The target was a mannose-6-phosphate isomerase from Bacteroidota. Its binding site was a stretch of strand with accessible backbone and hydrophobic side chains, bordered by charged and polar residues.

Target sequence: MSIHNKVIHKHLHEVNEFLAGDHTRLREVLHPANDNVELPYSLAHARLEPGAASLPHRLQKSDELYYFLEGRGALHVEEAVYPVQAGDAVLVPAGALQHLENTGQDQLTFLCIVSPPWSEAEEKVEQHRR

Starting minibinder, 82 residues: QEEFERELKEYEEALEEISSYDNARYAASTVRYLVYAYVVDEELAEEYLEEARRIKDEGDPDAIEKLKELAERIIEKVKEEQ

Backbone model:
């Protein structure tokens, strides 16, 4: 349930990019913490360089919807692997182990819509270095 | 070990980017990545994660600089103990 009191208009290139906890380069386009509004979801634009992969992780209470813009990849959800390309969408249910791999020679760019909004408290990254 | 040093160099470059962030949550996210990727000792990892969260949640004007300093400490510790 969300309450919207005004139009929020964003230009992607004005949103700060950072290296996120799962190794992706993210821009938080819409997030309640940044935009001082109640939203039932958050929206991020993300990219992975060729050969990079996000860290395996779970969102304990949020669904994550991926929508792919450019490039090719493999989205791993538990034991299944979903090849992805521009125009594809994948909904990963709350609690599922997931990570995304860029399998192409160009950047993999995509949107992440997370509902309820992404939070660090519910994200569980599985440590697998070692 | 050479793969470890190459990957850690990538994070040292990201460390320089922290100064350009305009949000402590982003700096804290980069710190979490360092911990998840390189800190094997679970108790130490939790201590770093708690420190990053506290700095972010306190919201002082120098939170981003404090998070950069924390990231620097983590990298130095990891290099010394590998």
């Amino acid at each position: 349930m969300s309450i919207h009191n005004k139009v929020i208009h964003k230009h992607l290139h004005e949103v700060n990019e950072f290296l996120a906890g799962d190794h992706t380069r993210l821009r938080e386009v819409l997030h309640p913490a940044n935009d001082n509004v109640e939203l039932p979801y958050s929206l991020a634009h993300a990219r992975l360089e060729p050969g990079a992969a996000s860290l395996p992780h779970r969102l304990q209470k949020s669904d994550e919807l991926y929508y792919f813009l450019e490039g090719r990849g493999a989205l791993h959800v538990e034991e299944a692997v979903y090849p992805v390309q521009a125009g594809d969408a994948v909904l990963v249910p709350a609690g599922a182990l997931q990570h995304l791999e860029n399998t192409g020679q160009d950047q993999l760019t995509f949107l992440c819509i997370v509902s309820p909004p992404w939070s660090e408290a519910e994200e569980k990254v599985e440590q697998h270095r070692r | 070990q050479e793969e470890f040093e190459r990957e850690l160099k990538e994070y040292e470059e990201a460390l320089e980017e922290i100064s350009s962030y305009d949000n402590a949550r982003y700096a804290a996210s980069t710190v979490r990545y360092l911990v998840y990727a390189y800190v094997v000792d679970e108790e130490l990892a939790e201590e770093y994660l708690e420190e990053a969260r506290r700095i972010k949640d306190e919201g002082d004007p120098d939170a981003i600089e404090k998070l950069k300093e924390l990231a620097e400490r983590i990298i130095e510790k990891v290099k010394e103990e590998q």

The structures and binding effects were all computed, so they are presumably reasonable guesses, but none was measured.

The binder's second helix lay across the site, with Tyr26 and Ser29 against target Phe18, and Tyr33 against target Leu19, Gly21, His23 and Leu55. On the flanks, binder Arg25 paired with target Glu28, and binder Arg32 with target Glu120. Each variant was built on the best design so far, the parent sequence.

The predicted affinity conferred by Tyr11Trp/Tyr26His/Val39Met fell far below that of the parent sequence. Binder Tyr11 had rested on target Leu19, Tyr26 had hydrogen-bonded to target Glu28 and Asn34, and Val39 had only grazed the surface. The variant could not be placed reliably, and no single swap could be blamed.

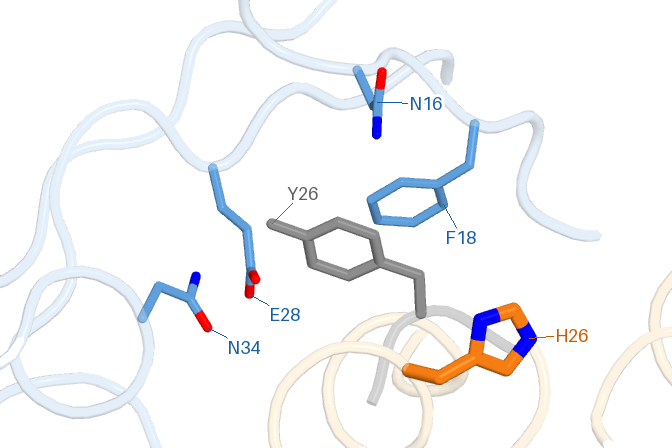
Tyr26His is shown with the old side chain gray, the new one orange, and target Asn16, Phe18, Glu28 and Asn34 blue. Each close-up shows one of several predicted models, with close polar atoms joined by dashes; a bond that most other predictions lack is treated as absent in the text.

For the Arg32Lys/Tyr33Arg variant, modelled binding deteriorated sharply, leaving no dependable pose. Lysine kept the charge that had paired with target Glu120, though with fewer ways to hydrogen-bond, while arginine replaced the ring covering target Leu19 and Gly21. Either might have hurt.

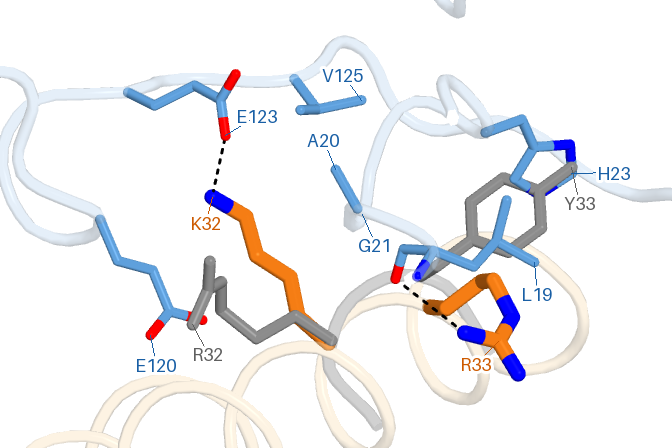
Arg32Lys/Tyr33Arg is shown with target Leu19, Gly21, His23 and Glu120.

Tyr33Arg alone was expected to lower affinity, and again the binder's placement was uncertain. A flexible, charged chain was probably a poor substitute for a flat ring against target Leu19 and Gly21. The loss was smaller than with both swaps, suggesting that Arg32Lys had added harm of its own.

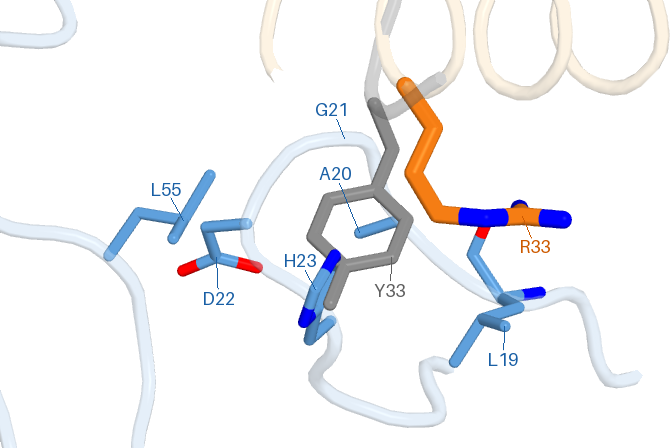
Tyr33Arg is shown with target Leu19, Gly21, His23 and Leu55.

The computed affinity conferred by Tyr11His/Asp22Ala/Arg32Ala trailed that of the parent sequence badly. Alanine could not keep Arg32's salt bridge to target Glu120, and histidine offered target Leu19 a smaller, more polar ring. Binder Asp22 had merely brushed target Asn16. Without a trustworthy pose, these explanations remained tentative.

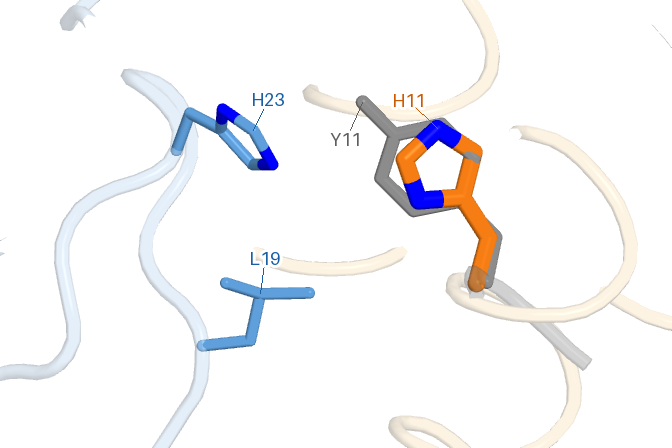
Tyr11His, laid onto the earlier design's pose, is shown with target Leu19 and His23.

For the Ser29Glu variant, predicted binding improved greatly. Serine had touched target Phe18 and hydrogen-bonded to the Gly21 backbone. Glutamate kept both interactions and also reached target Ala20 and Trp118. Backbone-to-backbone hydrogen bonds appeared from binder Glu29 to target Gly21 and from binder Thr30 to target Leu19. The closer seating apparently outweighed any repulsion from nearby target Glu123, and the swap was carried forward.

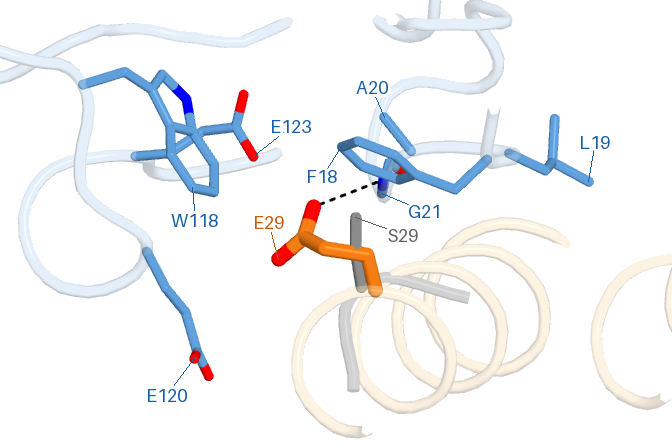
Ser29Glu is shown with target Phe18, Ala20, Gly21, Trp118 and Glu123.

Tyr26His/Thr30Ser was expected to lower affinity substantially. Histidine still met target Phe18 and Glu28 but lost the hydrogen bond to Asn34. Serine kept the bonds to the target Leu19 backbone but, lacking threonine's methyl, no longer packed against that residue. The two losses could not be separated here.

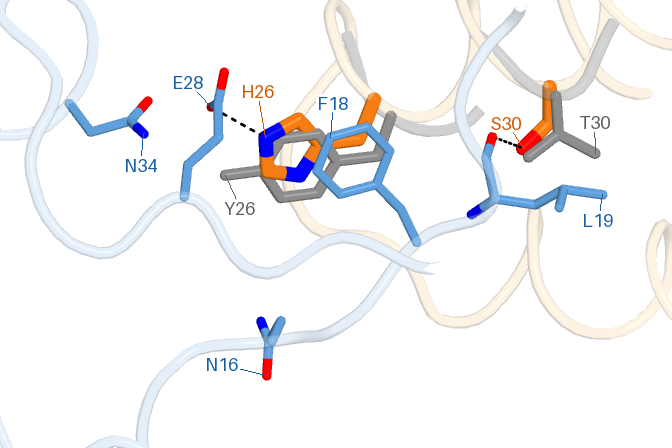
Tyr26His/Thr30Ser is shown with target Phe18, Leu19, Glu28 and Asn34.

The predicted affinity conferred by Tyr26His/Val40Arg/Lys56Ala exceeded that of the parent sequence, and all three swaps were kept. His26 behaved as before, which pointed toward Thr30Ser as the earlier liability. Val40 had skimmed target His128, and its replacement found no lasting partner. Ala56 gave up a salt bridge to target Glu120, while binder Arg53 regained one. These contacts did not clearly explain the gain.

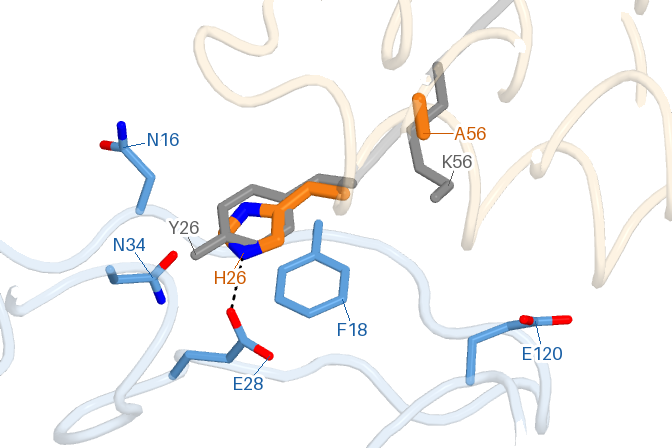
Tyr26His and Lys56Ala are shown with target Phe18, Glu28, Asn34 and Glu120.

For the Glu7Lys/Glu17Ala/Arg32Ser variant, computed binding weakened. Position 7 made no stable contact either way, but Ala17 lost the salt bridge to target Arg25. Ser32 offered a hydrogen bond to target Glu120 where arginine had bridged both Glu120 and Glu123. Binder Arg53's salt bridge and Glu29's backbone-to-backbone bond also went, so poorer charge pairing may have loosened the helix.

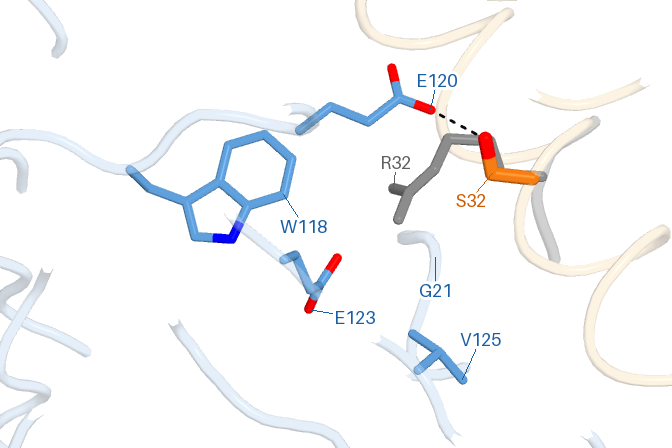
Arg32Ser is shown with target Trp118, Glu120 and Glu123.

Arg25Ala/Val39Ala/Leu49Val was expected to reduce affinity severely. Binder Arg25 had paired with target Glu28, lain against Ala33 and hydrogen-bonded to Asn34, and alanine did none of this. Binder Asn23 also let go of target Asn34. Since the other two positions made only glancing contact, losing the arginine was the likeliest cause.

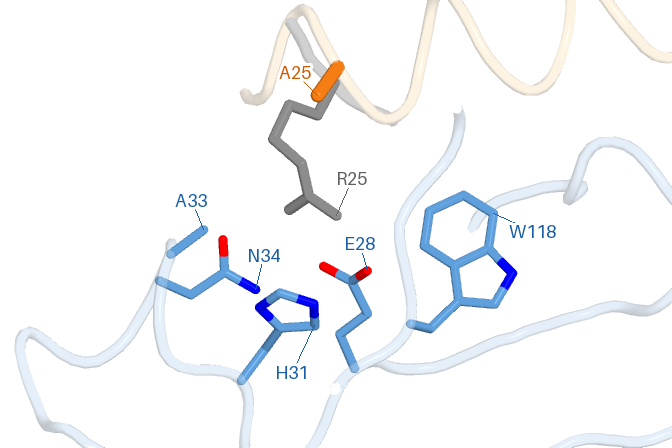
Arg25Ala is shown with target Glu28, Ala33 and Asn34.

The modelled affinity conferred by Glu17Asp/His26Lys/Arg40Tyr lagged far behind that of the parent sequence. The shorter Asp17 no longer reached target Arg25, and Lys26 stayed on target Phe18 but did not bond to Glu28, despite its charge. Tyr40 gained packing against target His128 and Arg130 and a bond to the latter's backbone. That evidently could not offset the losses, which extended to binder Asn23, Arg25 and Glu29.

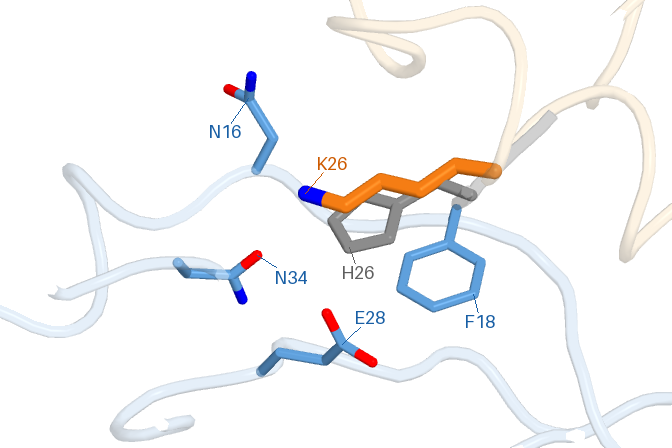
His26Lys is shown with target Phe18, Glu28 and Asn34.

For the His26Asn variant, predicted binding declined. Asparagine preserved both the contact with target Phe18 and the hydrogen bond to Glu28, but binder Asn23 lost target Asn34, and binder Glu29 now lay near the like charge of target Glu28 instead of Glu123. A ring at position 26 may have held the helix in a better position than a small amide could.

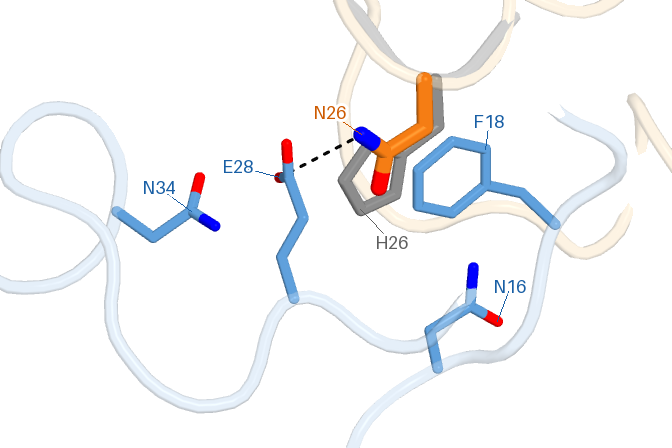
His26Asn is shown with target Asn16, Phe18, Glu28 and Asn34.

Gln1Ser/Ser19Ala/Ala37Thr was expected to raise affinity, and this variant became the parent sequence. Positions 1 and 19 had no persistent contacts before or after. Ala37 had scarcely reached the target's tail, whereas threonine packed against target His23 and hydrogen-bonded to it, as binder Tyr33 gave up its own bond there. Thr37 was the plausible contributor, although it was not tested alone.

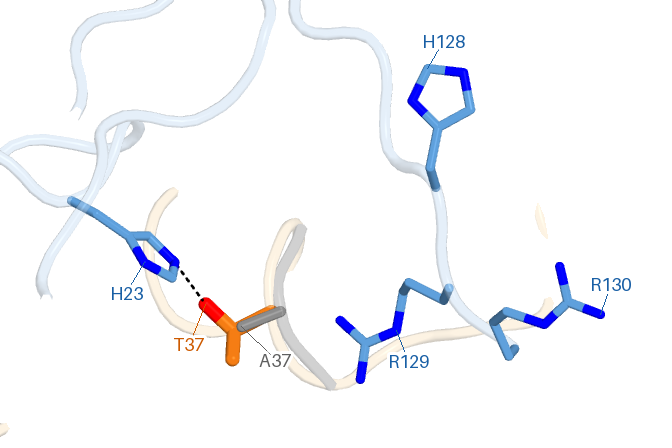
Ala37Thr is shown with target His23, His128 and Arg130.

The computed affinity conferred by Glu29Leu/Val39Asn fell far short of that of the parent sequence. Leucine still lay against target Phe18 and Trp118, but the hydrogen bonds to Gly21 vanished, as did the backbone pairing of binder Thr30 with target Leu19. Position 39 stayed out of contact. Hydrophobic bulk at position 29 thus seemed insufficient.

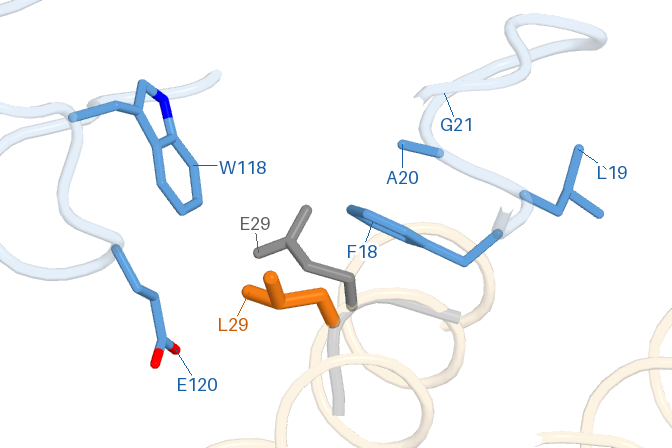
Glu29Leu is shown with target Phe18, Gly21, Trp118 and Glu120.

For the Glu29Ala/Tyr36Leu/Thr37Glu variant, modelled binding dropped steeply. Ala29 retained backbone pairing with target Gly21 but lost the side-chain bond and the reach to Trp118. Tyr36 had spanned target Gly21, Leu55, Val125 and Gln127, of which leucine kept only Val125. Glu37 abandoned target His23. Any of the three could have contributed.

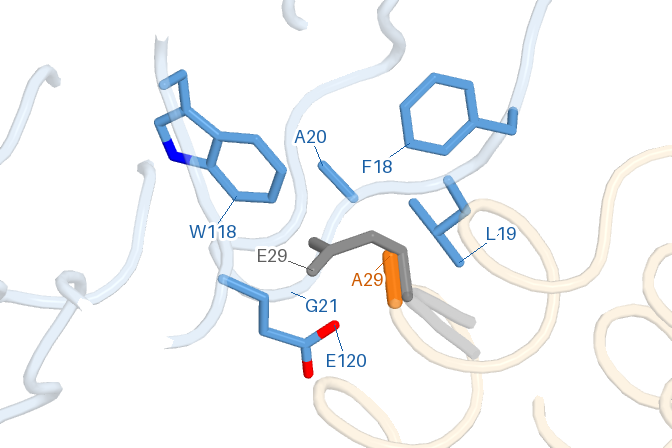
Glu29Ala is shown with target Phe18, Ala20, Gly21 and Trp118.

Glu29Gln/Thr37Ser/Val39Ala was expected to lower affinity. Glutamine removed the charge near target Glu123 and kept similar packing and a bond to Gly21, yet lost the backbone pairing there. Ser37 released target His23, which bonded to binder Tyr33 again, and Ala39 hardly met the target. Any relief from repulsion apparently did not repay these losses.

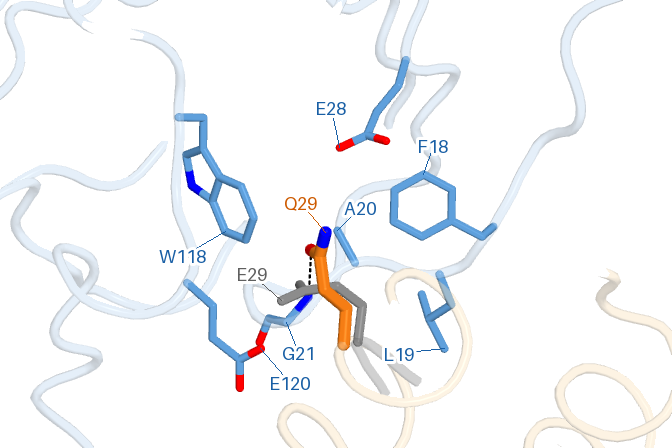
Glu29Gln is shown with target Phe18, Ala20, Gly21 and Trp118.

The predicted affinity conferred by Tyr11Trp/Tyr33Phe surpassed that of the parent sequence, and both swaps were adopted. Phe33 covered target Leu19, Gly21 and His23 just as tyrosine had, and neither residue at position 11 held a steady contact. With binder Thr37 engaging target His23, the tyrosine hydroxyl was probably dispensable, but the unchanged contacts left the gain unexplained.

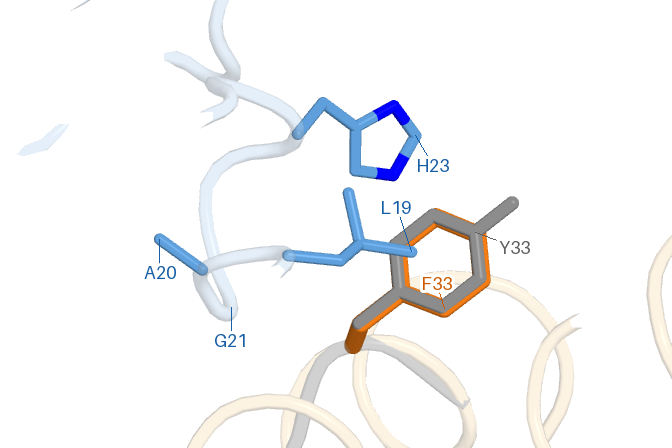
Tyr33Phe is shown with target Leu19, Ala20, Gly21 and His23.

For the Arg32Asn/Arg40Glu/Glu42Ile variant, computed binding was essentially unchanged, and the parent sequence was retained. Arg32, which by then only leaned on target Glu120, gave way to an asparagine that hydrogen-bonded to it. Glu40 gained a salt bridge to target Arg130 while Ile42 forfeited one to target Arg129, so the changes may have cancelled.

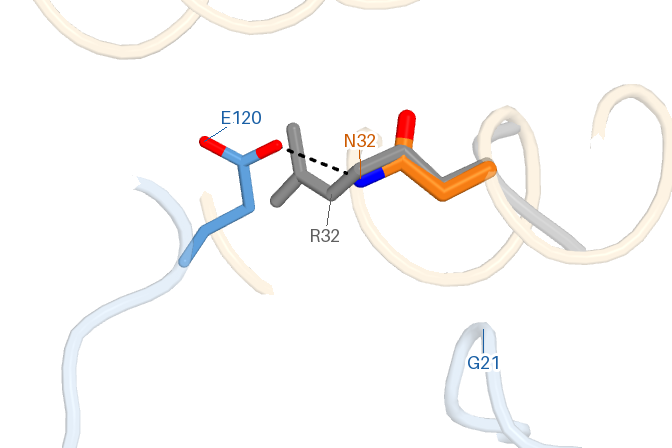
Arg32Asn is shown with target Gly21 and Glu120.

The best design overall carried Gln1Ser/Tyr11Trp/Ser19Ala/Tyr26His/Ser29Glu/Tyr33Phe/Ala37Thr/Val40Arg/Lys56Ala. It had a confidently modelled interface and was predicted to bind far better than the starting design.

Final sequence: SEEFERELKEWEEALEEIASYDNARHAAETVRFLVYTYVRDEELAEEYLEEARRIADEGDPDAIEKLKELAERIIEKVKEEQ

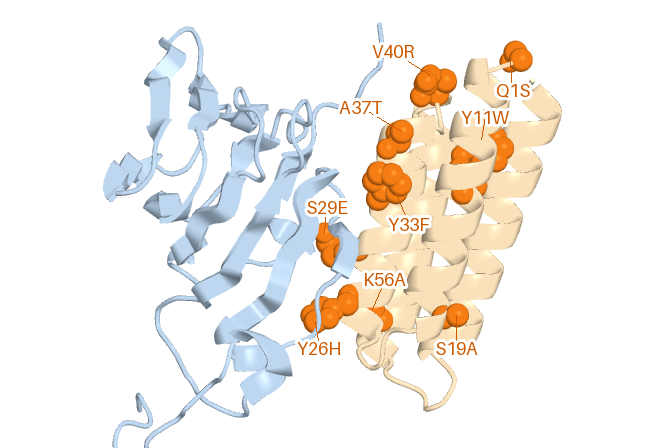
The final complex is shown with the target pale blue, the binder pale orange, and side chains that differ from the start as orange spheres.

The predictions favored a binder whose second helix sat tightly along target Phe18 to His23. The clearest evidence was for glutamate at binder position 29, long enough to reach target Trp118 and able to bond to the Gly21 backbone. Around it, they favored a hydrogen-bonding ring at 26 and an uncharged aromatic at 33. Combined swaps gave less direct support for threonines at 30 and 37, a broad aromatic at 36, binder Arg25 opposite target Glu28, and binder Glu17 opposite target Arg25.

At binder position 32, facing target Glu120, arginine was retained and asparagine was tolerated in one combination, while lysine, alanine and serine appeared only in poorer variants. The predictions argued against arginine at 33, asparagine or lysine at 26, nonpolar residues at 29, shortening the charged side chains at 17 and 25, and trading central contacts for new ones on the target's tail.